The target is an S9 family peptidase from Bacteroidota, or possibly one domain of it. Its binding site combines strands with neighbouring loops and presents arginines, tyrosines, prolines and small polar residues. The structures here are models, and every effect on binding was computed from them, not measured.

Target sequence: MKLEDYNLPSWKEGKFRRQKRIDKYRILLLSIDRTVPPPREGRKNLIAVDEFDNIIWIADLPTEIYDSYYEMKYKDGVIYGRSSNSHIAEIDPITGKILKKYMVR

Starting binder, a helical miniprotein of 83 residues: SSAARDAALLRELEALAARYLASEIEEGELYLQVAPLYERLASPANKKYVFQQYAAYVEQRQRRDSTFEDEDDEEALERRRRQ

Folding the sequences together gives this model.
């Protein structure tokens, strides 16, 4: 699936809040329009794309309801996503799977 | 009156926002408590205002809580790690 075809609820016109290049691909934190009511299942707005904007993976959210990521960084080979529900998800940059998640303040 | 009721509901929103901004509740819980206030508001203008305020409070806290540096700093550290 191409990035331009990703159906993200309330995505702000294909904009990213953050991006990080890792080798041949990019990790993107997609911007959310919060003036639109949030879907209960949340918004999976942390993704990886290849150099041709094919989506490689879509990260799950660390909590089940009204969640989304609003911050992302890459450190020591791990992606750290910070969620709207005060969770950190440590994400494998290759697979996009959550390795560890925990609540923070 | 409905105007007085709406004013009271908007004061409840402000109290919820204070708790959210104080990190006593999270965005999911904030929305769960804002949604009933939205449904009870009589004025269409006040209904629109509630979601505008909700979005503003969320952006305010997320900007405050953001501790990650700009992409430039993260990218610089990443380049060094790969070398």
């Amino acid at each position: 699936m191409k990035l331009e075809d990703y159906n993200l609820p309330s995505w702000k016109e294909g904009k990213f809040r953050r991006q990080k290049r890792i080798d041949k691909y990019r990790i993107l934190l997609l911007s959310i329009d919060r003036t639109v009511p949030p879907p209960r299942e949340g918004r999976k707005n942390l993704i990886a794309v290849d150099e041709f904007d094919n989506i490689i993976w879509i990260a799950d959210l660390p909590t089940e309801i009204y969640d989304s990521y609003y911050e992302m960084k890459y450190k020591d080979g791990v992606i750290y996503g910070r969620s709207s529900n005060s969770h950190i998800a440590e994400i494998d940059p290759i697979t996009g799977k959550i390795l560890k998640k925990y609540m923070v303040r | 009156s409905s105007a007085a009721r709406d004013a009271a509901l908007l004061r409840e929103l402000e109290a919820l926002a204070a708790r959210y901004l104080a990190s006593e509740i999270e965005e999911g819980e904030l929305y769960l408590q804002v949604a009933p206030l939205y449904e009870r508001l009589a004025s269409p203008a006040n209904k629109k205002y509630v979601f505008q305020q909700y979005a503003a409070y969320v952006e305010q806290r997320q900007r405050r809580d953001s501790t990650f540096e700009d992409e430039d700093d993260e990218e610089a550290l990443e380049r060094r790690r790969r070398q």

The binder met the target mainly through its second and third helices and adjoining loops. Each step made one or two substitutions in the current lead, the best binder so far, and was judged against it.

The first step changed Leu32 to Glu in helix 2 and Gln62 to Glu in helix 3. Leu32 had rested against target Tyr66, while Gln62 had touched target Tyr70 and hydrogen-bonded to Ser84. Predicted affinity rose, and both substitutions were kept. Glu32 had no steady partner, but Glu62 stayed against Tyr70 and formed salt bridges with target Arg17 and Arg34. Placing a negative charge between arginines probably helped, although the two changes were not separated.

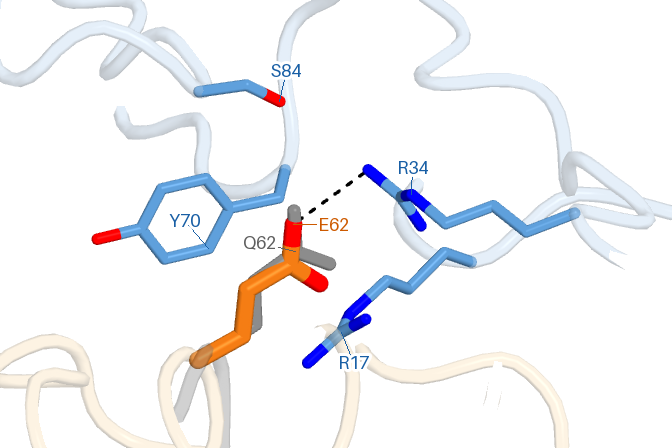
Gln62 to Glu near target Arg17, Arg34, Tyr70 and Ser84, with the old side chain gray, the new one orange and target residues blue. In every panel, a dashed line is a polar contact in that particular model; the discussion ignores those that don't recur across predictions.

Next came Ala55 to Asp in helix 3 and Leu77 to Phe in helix 4. Ala55 had lain against target Arg34 and Thr35; Leu77 had no lasting contact. Predicted binding was about the same, so the lead stood. Asp55 paired with Arg34 and Phe77 reached target Phe16, but binder Glu26 and Glu27 lost their salt bridges. The new contacts may simply have replaced old ones.

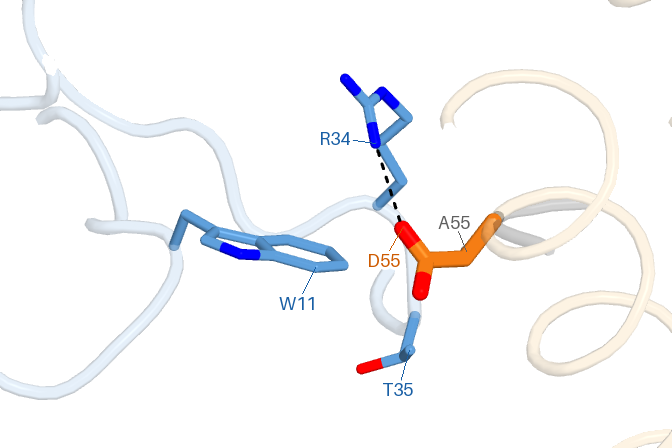
Ala55 to Asp, with target Trp11, Arg34 and Thr35.

Tyr54 to Phe removed the hydroxyl from a helix 3 residue that leaned on target Arg34. The variant was predicted to bind far more weakly and was dropped. Phe54 made no steady contact, and binder Glu62 lost its bridge to target Arg17. The hydroxyl may help position this part of the binder, though the contacts did not show how.

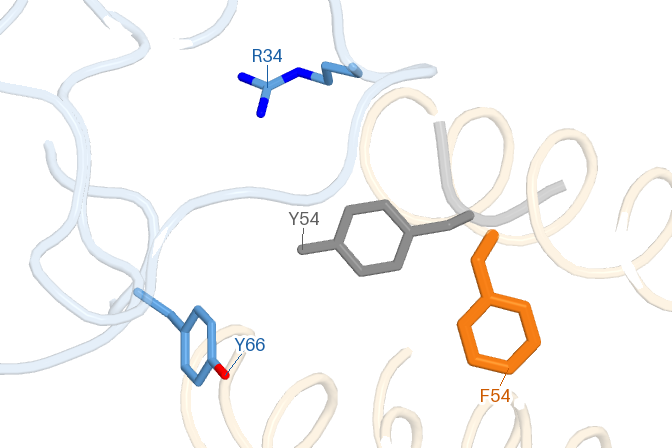
Tyr54 to Phe, with target Arg34 and Tyr66.

Tyr31 to Leu in helix 2 was paired with Asp73 to Glu in helix 4. Tyr31 had packed against target Pro38 and Tyr66 and hydrogen-bonded to the Pro38 backbone; Asp73 had no stable partner. The result was a large predicted loss. Leu31 touched target Pro37, Pro38 and Tyr66 without the hydrogen bond, and Glu73 remained unengaged. Aromatic rings stack well on prolines, which may make leucine a poor replacement.

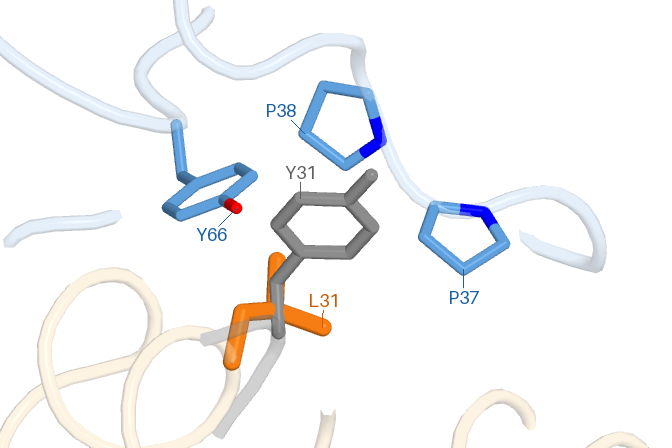
Tyr31 to Leu, with target Pro37, Pro38 and Tyr66.

The following step combined Glu27 to Arg in helix 2 with Thr67 to His in the loop after helix 3. Glu27 had formed a salt bridge with target Arg34, touched Tyr66 and hydrogen-bonded to Ser84 and Asn85. Thr67 had only grazed target Glu71 and Arg82. Predicted affinity fell. The binder shifted, and Arg27 found hydrogen bonds to target Ser68 and the Tyr66 backbone but sat close to Arg43, while His67 had no steady contact. Trading attraction for repulsion was a plausible cause.

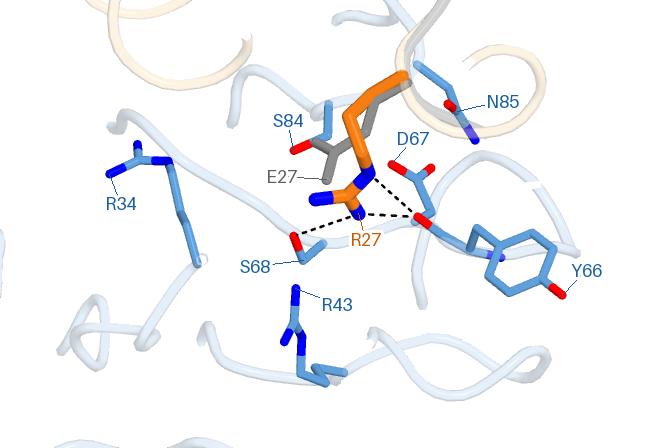
Glu27 to Arg, with target Arg34, Arg43, Tyr66, Ser68, Ser84 and Asn85.

Phe51 to Trp and Glu62 to Ala altered helix 3 together. Phe51 had covered target Thr35, Pro37 and Pro38, and Glu62 had bridged target Arg17 and Arg34. This design was expected to be a much weaker binder, and it could not be placed reliably on the target. The bulkier ring, the missing charge or both could have been responsible.

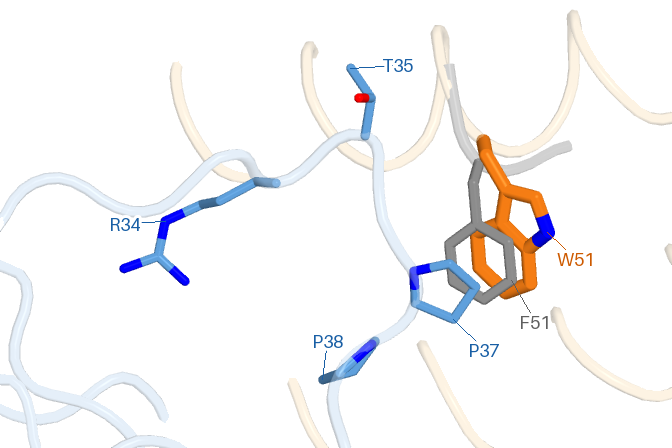
Phe51 to Trp, with target Arg34, Thr35, Pro37 and Pro38.

Arg61 to His, also in helix 3, replaced a side chain that hydrogen-bonded to target Ser86. On its own, it caused a steep fall in predicted affinity and left the binding mode uncertain. Histidine is shorter and usually uncharged, so arginine's reach or charge seemed to matter.

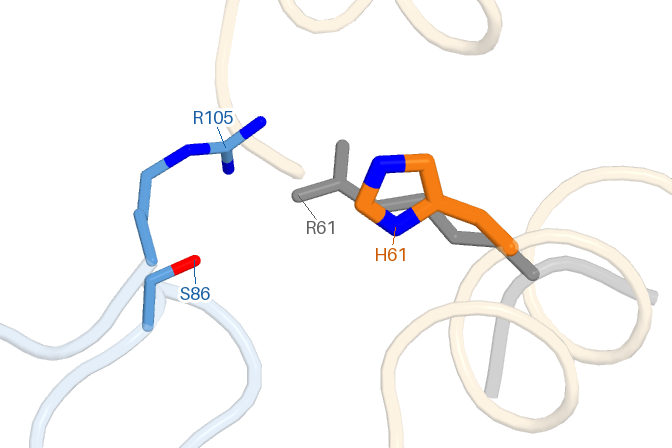
Arg61 to His, with target Ser86 and Arg105.

Leu77 to Ile changed a helix 4 residue with no regular target contact. Predicted binding held level, and the lead was retained. Ile77 made no steady contact either, as might be expected for a conservative swap at the margin of an interface.

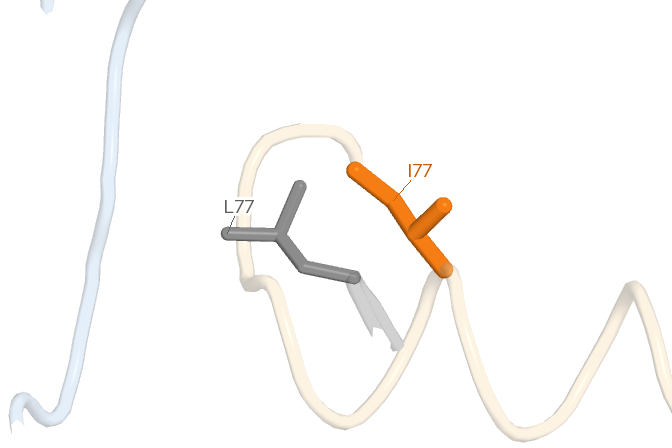
Leu77 to Ile, with the old binder laid onto the new pose and no target residue close enough to draw.

Glu27 to Ile was then tried with Asp65 to Gln at the end of helix 3. Glu27 had engaged target Arg34, Ser84 and Asn85, and the backbone of Asp65 had hydrogen-bonded to target Arg82. Predicted affinity barely moved, and neither was adopted. Ile27 packed against Ser84 and Asn85 and kept the backbone bond to Asn85, while Gln65 only brushed the target. The salt bridge at position 27 was apparently dispensable here, perhaps offset by packing.

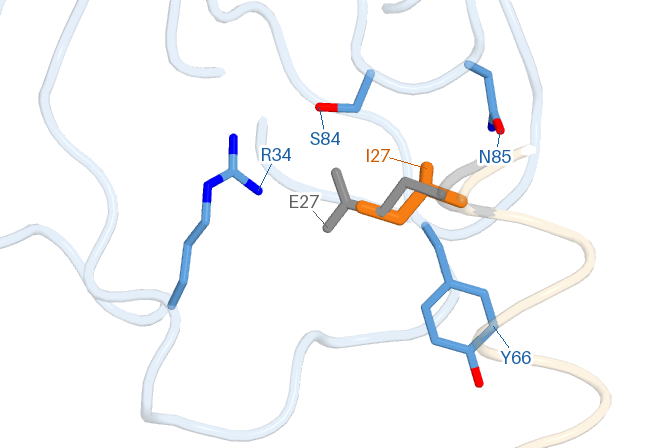
Glu27 to Ile, with target Arg34, Tyr66, Ser84 and Asn85.

Another step joined Tyr31 to Ile with the loop substitution Asp72 to Glu. Tyr31 had sat against target Pro38 and Tyr66, whereas Asp72 had skimmed target Arg18 and Gln19. The pair was expected to hurt binding badly. Ile31 still reached both prolines and Tyr66, but Glu72 had no steady partner, the binder moved, and its Glu27 lost the bridge to target Arg34. Like leucine, isoleucine seemed unable to stand in for the ring, though neither was tested alone.

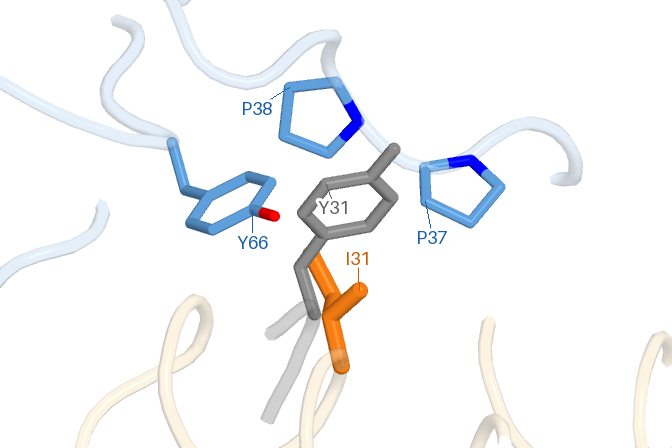
Tyr31 to Ile, with target Pro37, Pro38 and Tyr66.

Glu27 to Lys and Arg61 to Leu replaced the binder's partners for target Arg34 and Ser86, respectively. Predicted affinity dropped sharply, and no dependable pose emerged. Lysine may have been repelled by nearby target arginines, but the histidine result suggested that losing Arg61 could have been enough.

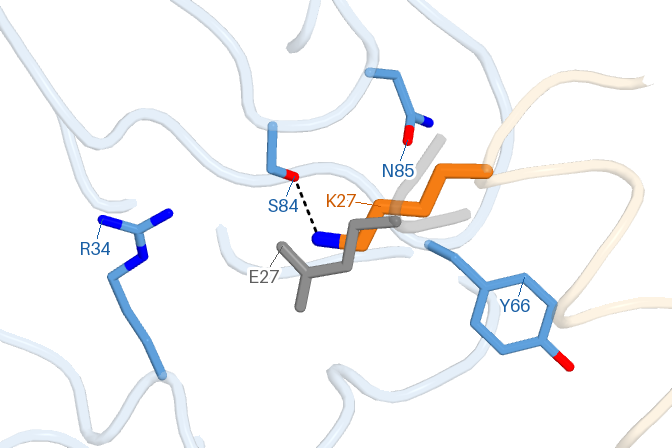
Glu27 to Lys, with target Arg34, Tyr66, Ser84 and Asn85.

Glu27 to Asp shortened the acid facing target Arg34, while Ser66 to Glu replaced a binder loop residue that hydrogen-bonded to target Glu71. A large predicted loss followed, again without a trustworthy pose. Glu66 may have been repelled by Glu71, or Asp27 may have fitted poorly; the pairing left this unresolved.

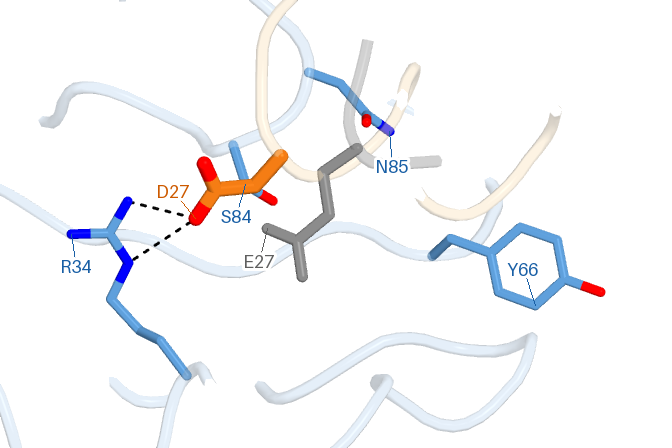
Glu27 to Asp, with target Arg34, Tyr66, Ser84 and Asn85.

Val50 to Leu and Phe51 to Met changed neighbours in helix 3. Val50 had no steady target contact, and Phe51 had lain across target Thr35, Pro37 and Pro38. The variant was predicted to bind more tightly and became the current lead. Leu50 stayed off the target, Met51 touched Thr35, and binder Tyr31 lost its hydrogen bond to Pro38, which was therefore not essential. These contacts did not explain the gain, though methionine's flexibility or leucine's preference for helices might have contributed.

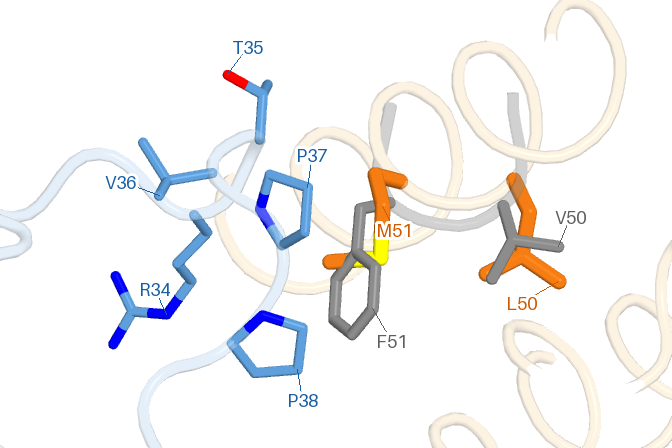
Phe51 to Met and Val50 to Leu, with target Arg34, Thr35, Val36, Pro37 and Pro38.

Glu26 to Ala trimmed a residue just before helix 2 that had touched target Asn85 and Met103 and hydrogen-bonded to Ser86. This gave a predicted gain and was carried forward. Ala26 kept only the Asn85 contact, while binder Tyr31 picked up target Pro37 and binder Tyr54 left target Arg34. A small side chain may have let helix 2 settle better, or avoided the cost of partly burying a charge.

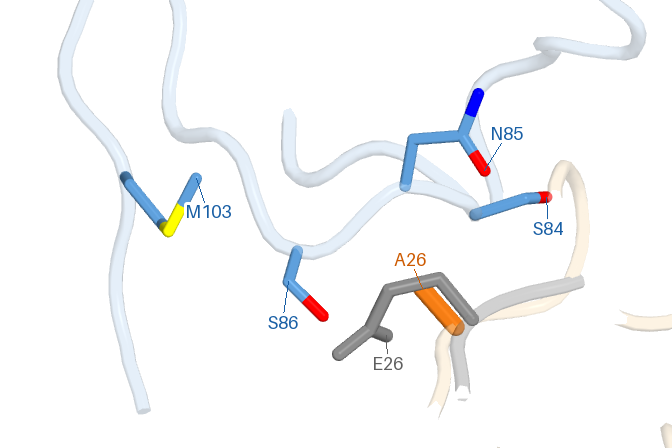
Glu26 to Ala, with target Ser84, Asn85, Ser86 and Met103.

Ser23 to Gly removed a nearby loop side chain that by then had no consistent target contact. Predicted affinity was essentially unchanged, and serine stayed. Gly23 merely grazed target Arg105, suggesting that this position contributed little.

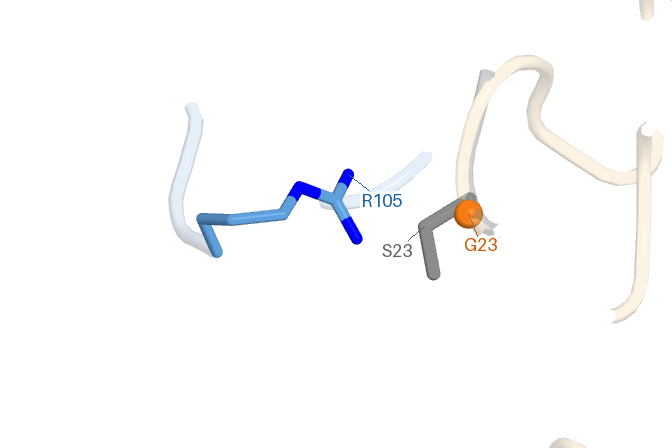
Ser23 to Gly, with target Arg105.

Gly28 to Gln and Ala55 to Glu enlarged two small residues. The Gly28 backbone had hydrogen-bonded to target Asn85, and Ala55 had nestled against target Arg34 and Thr35. The design was expected to be a weaker binder and was set aside. Gln28 kept its backbone bond and added contacts with target Ile65 and Tyr66, but Glu55 approached target Asp33, and binder Val58 lost touch with Arg34. Because Asp55 had been tolerated, the longer acid's reach toward Asp33, or crowding by Gln28, was a likelier cause than charge alone.

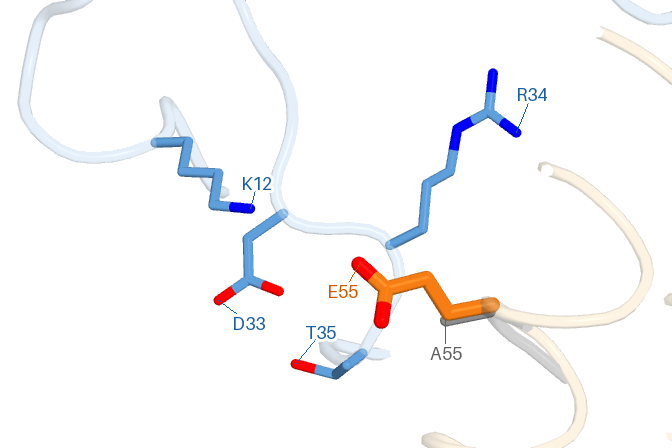
Ala55 to Glu, with target Lys12, Asp33, Arg34 and Thr35.

Glu62 to Asp shortened the side chain that rested on target Tyr70 and bridged Arg17 and Arg34. Predicted affinity fell, so glutamate remained. Asp62 held on to Arg34 and Tyr70 but lost Arg17, which paired with binder Glu59 instead, and binder Arg64 came near target Arg105. Glutamate's extra length was probably needed to span both arginines.

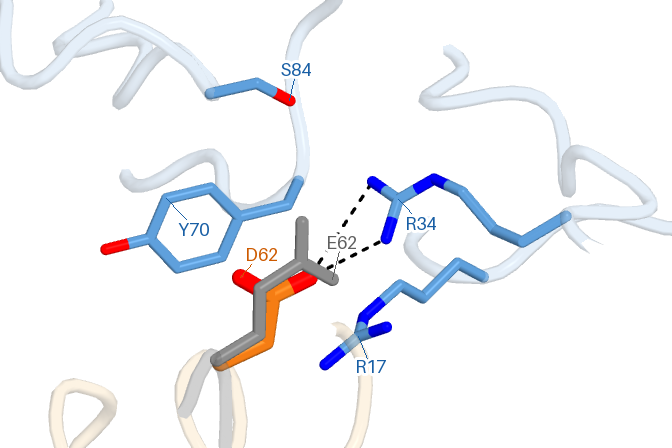
Glu62 to Asp, with target Arg17, Arg34, Tyr70 and Ser84.

The best design carried Glu26 to Ala, Leu32 to Glu, Val50 to Leu, Phe51 to Met and Gln62 to Glu. It was predicted to bind far more tightly than the starting binder, with a confidently modelled interface in which Glu32 now paired with target Arg40.

Final sequence: SSAARDAALLRELEALAARYLASEIAEGELYEQVAPLYERLASPANKKYLMQQYAAYVEQRERRDSTFEDEDDEEALERRRRQ

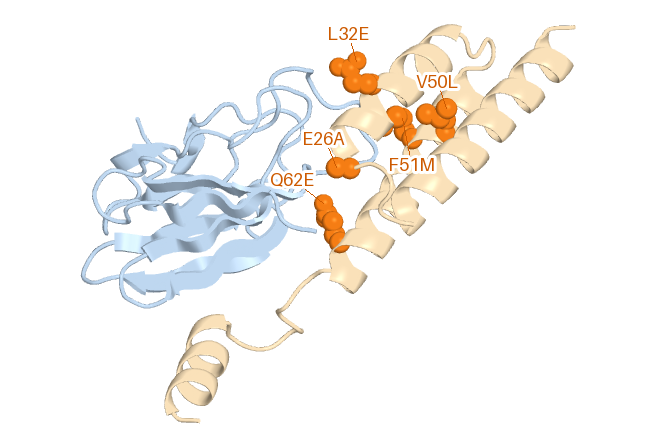
The final complex, with the target pale blue, the binder pale orange and side chains that differ from the start as orange spheres.

For this target, the predictions favored a long acid at binder position 62, between target Arg17 and Arg34, and arginine at 61, facing target Ser86. They favored keeping tyrosine at 31, against the target's Pro37, Pro38 and Tyr66, and at 54, for less clear reasons. Alanine suited position 26, and methionine at 51 did well alongside leucine at 50. Position 27 accepted glutamate or, in one paired test, isoleucine. The best model also kept Gly28 and Ala55 small, with binder Val58 against target Arg34 and binder Phe68 against target Glu71, Met72 and Lys73.

The predictions argued against shortening Glu62, replacing Arg61 or removing the Tyr54 hydroxyl. More tentatively, since the evidence came from paired substitutions, they disfavored positive charge at 27, branched aliphatic residues at 31, and acids that could reach target Asp33 or Glu71.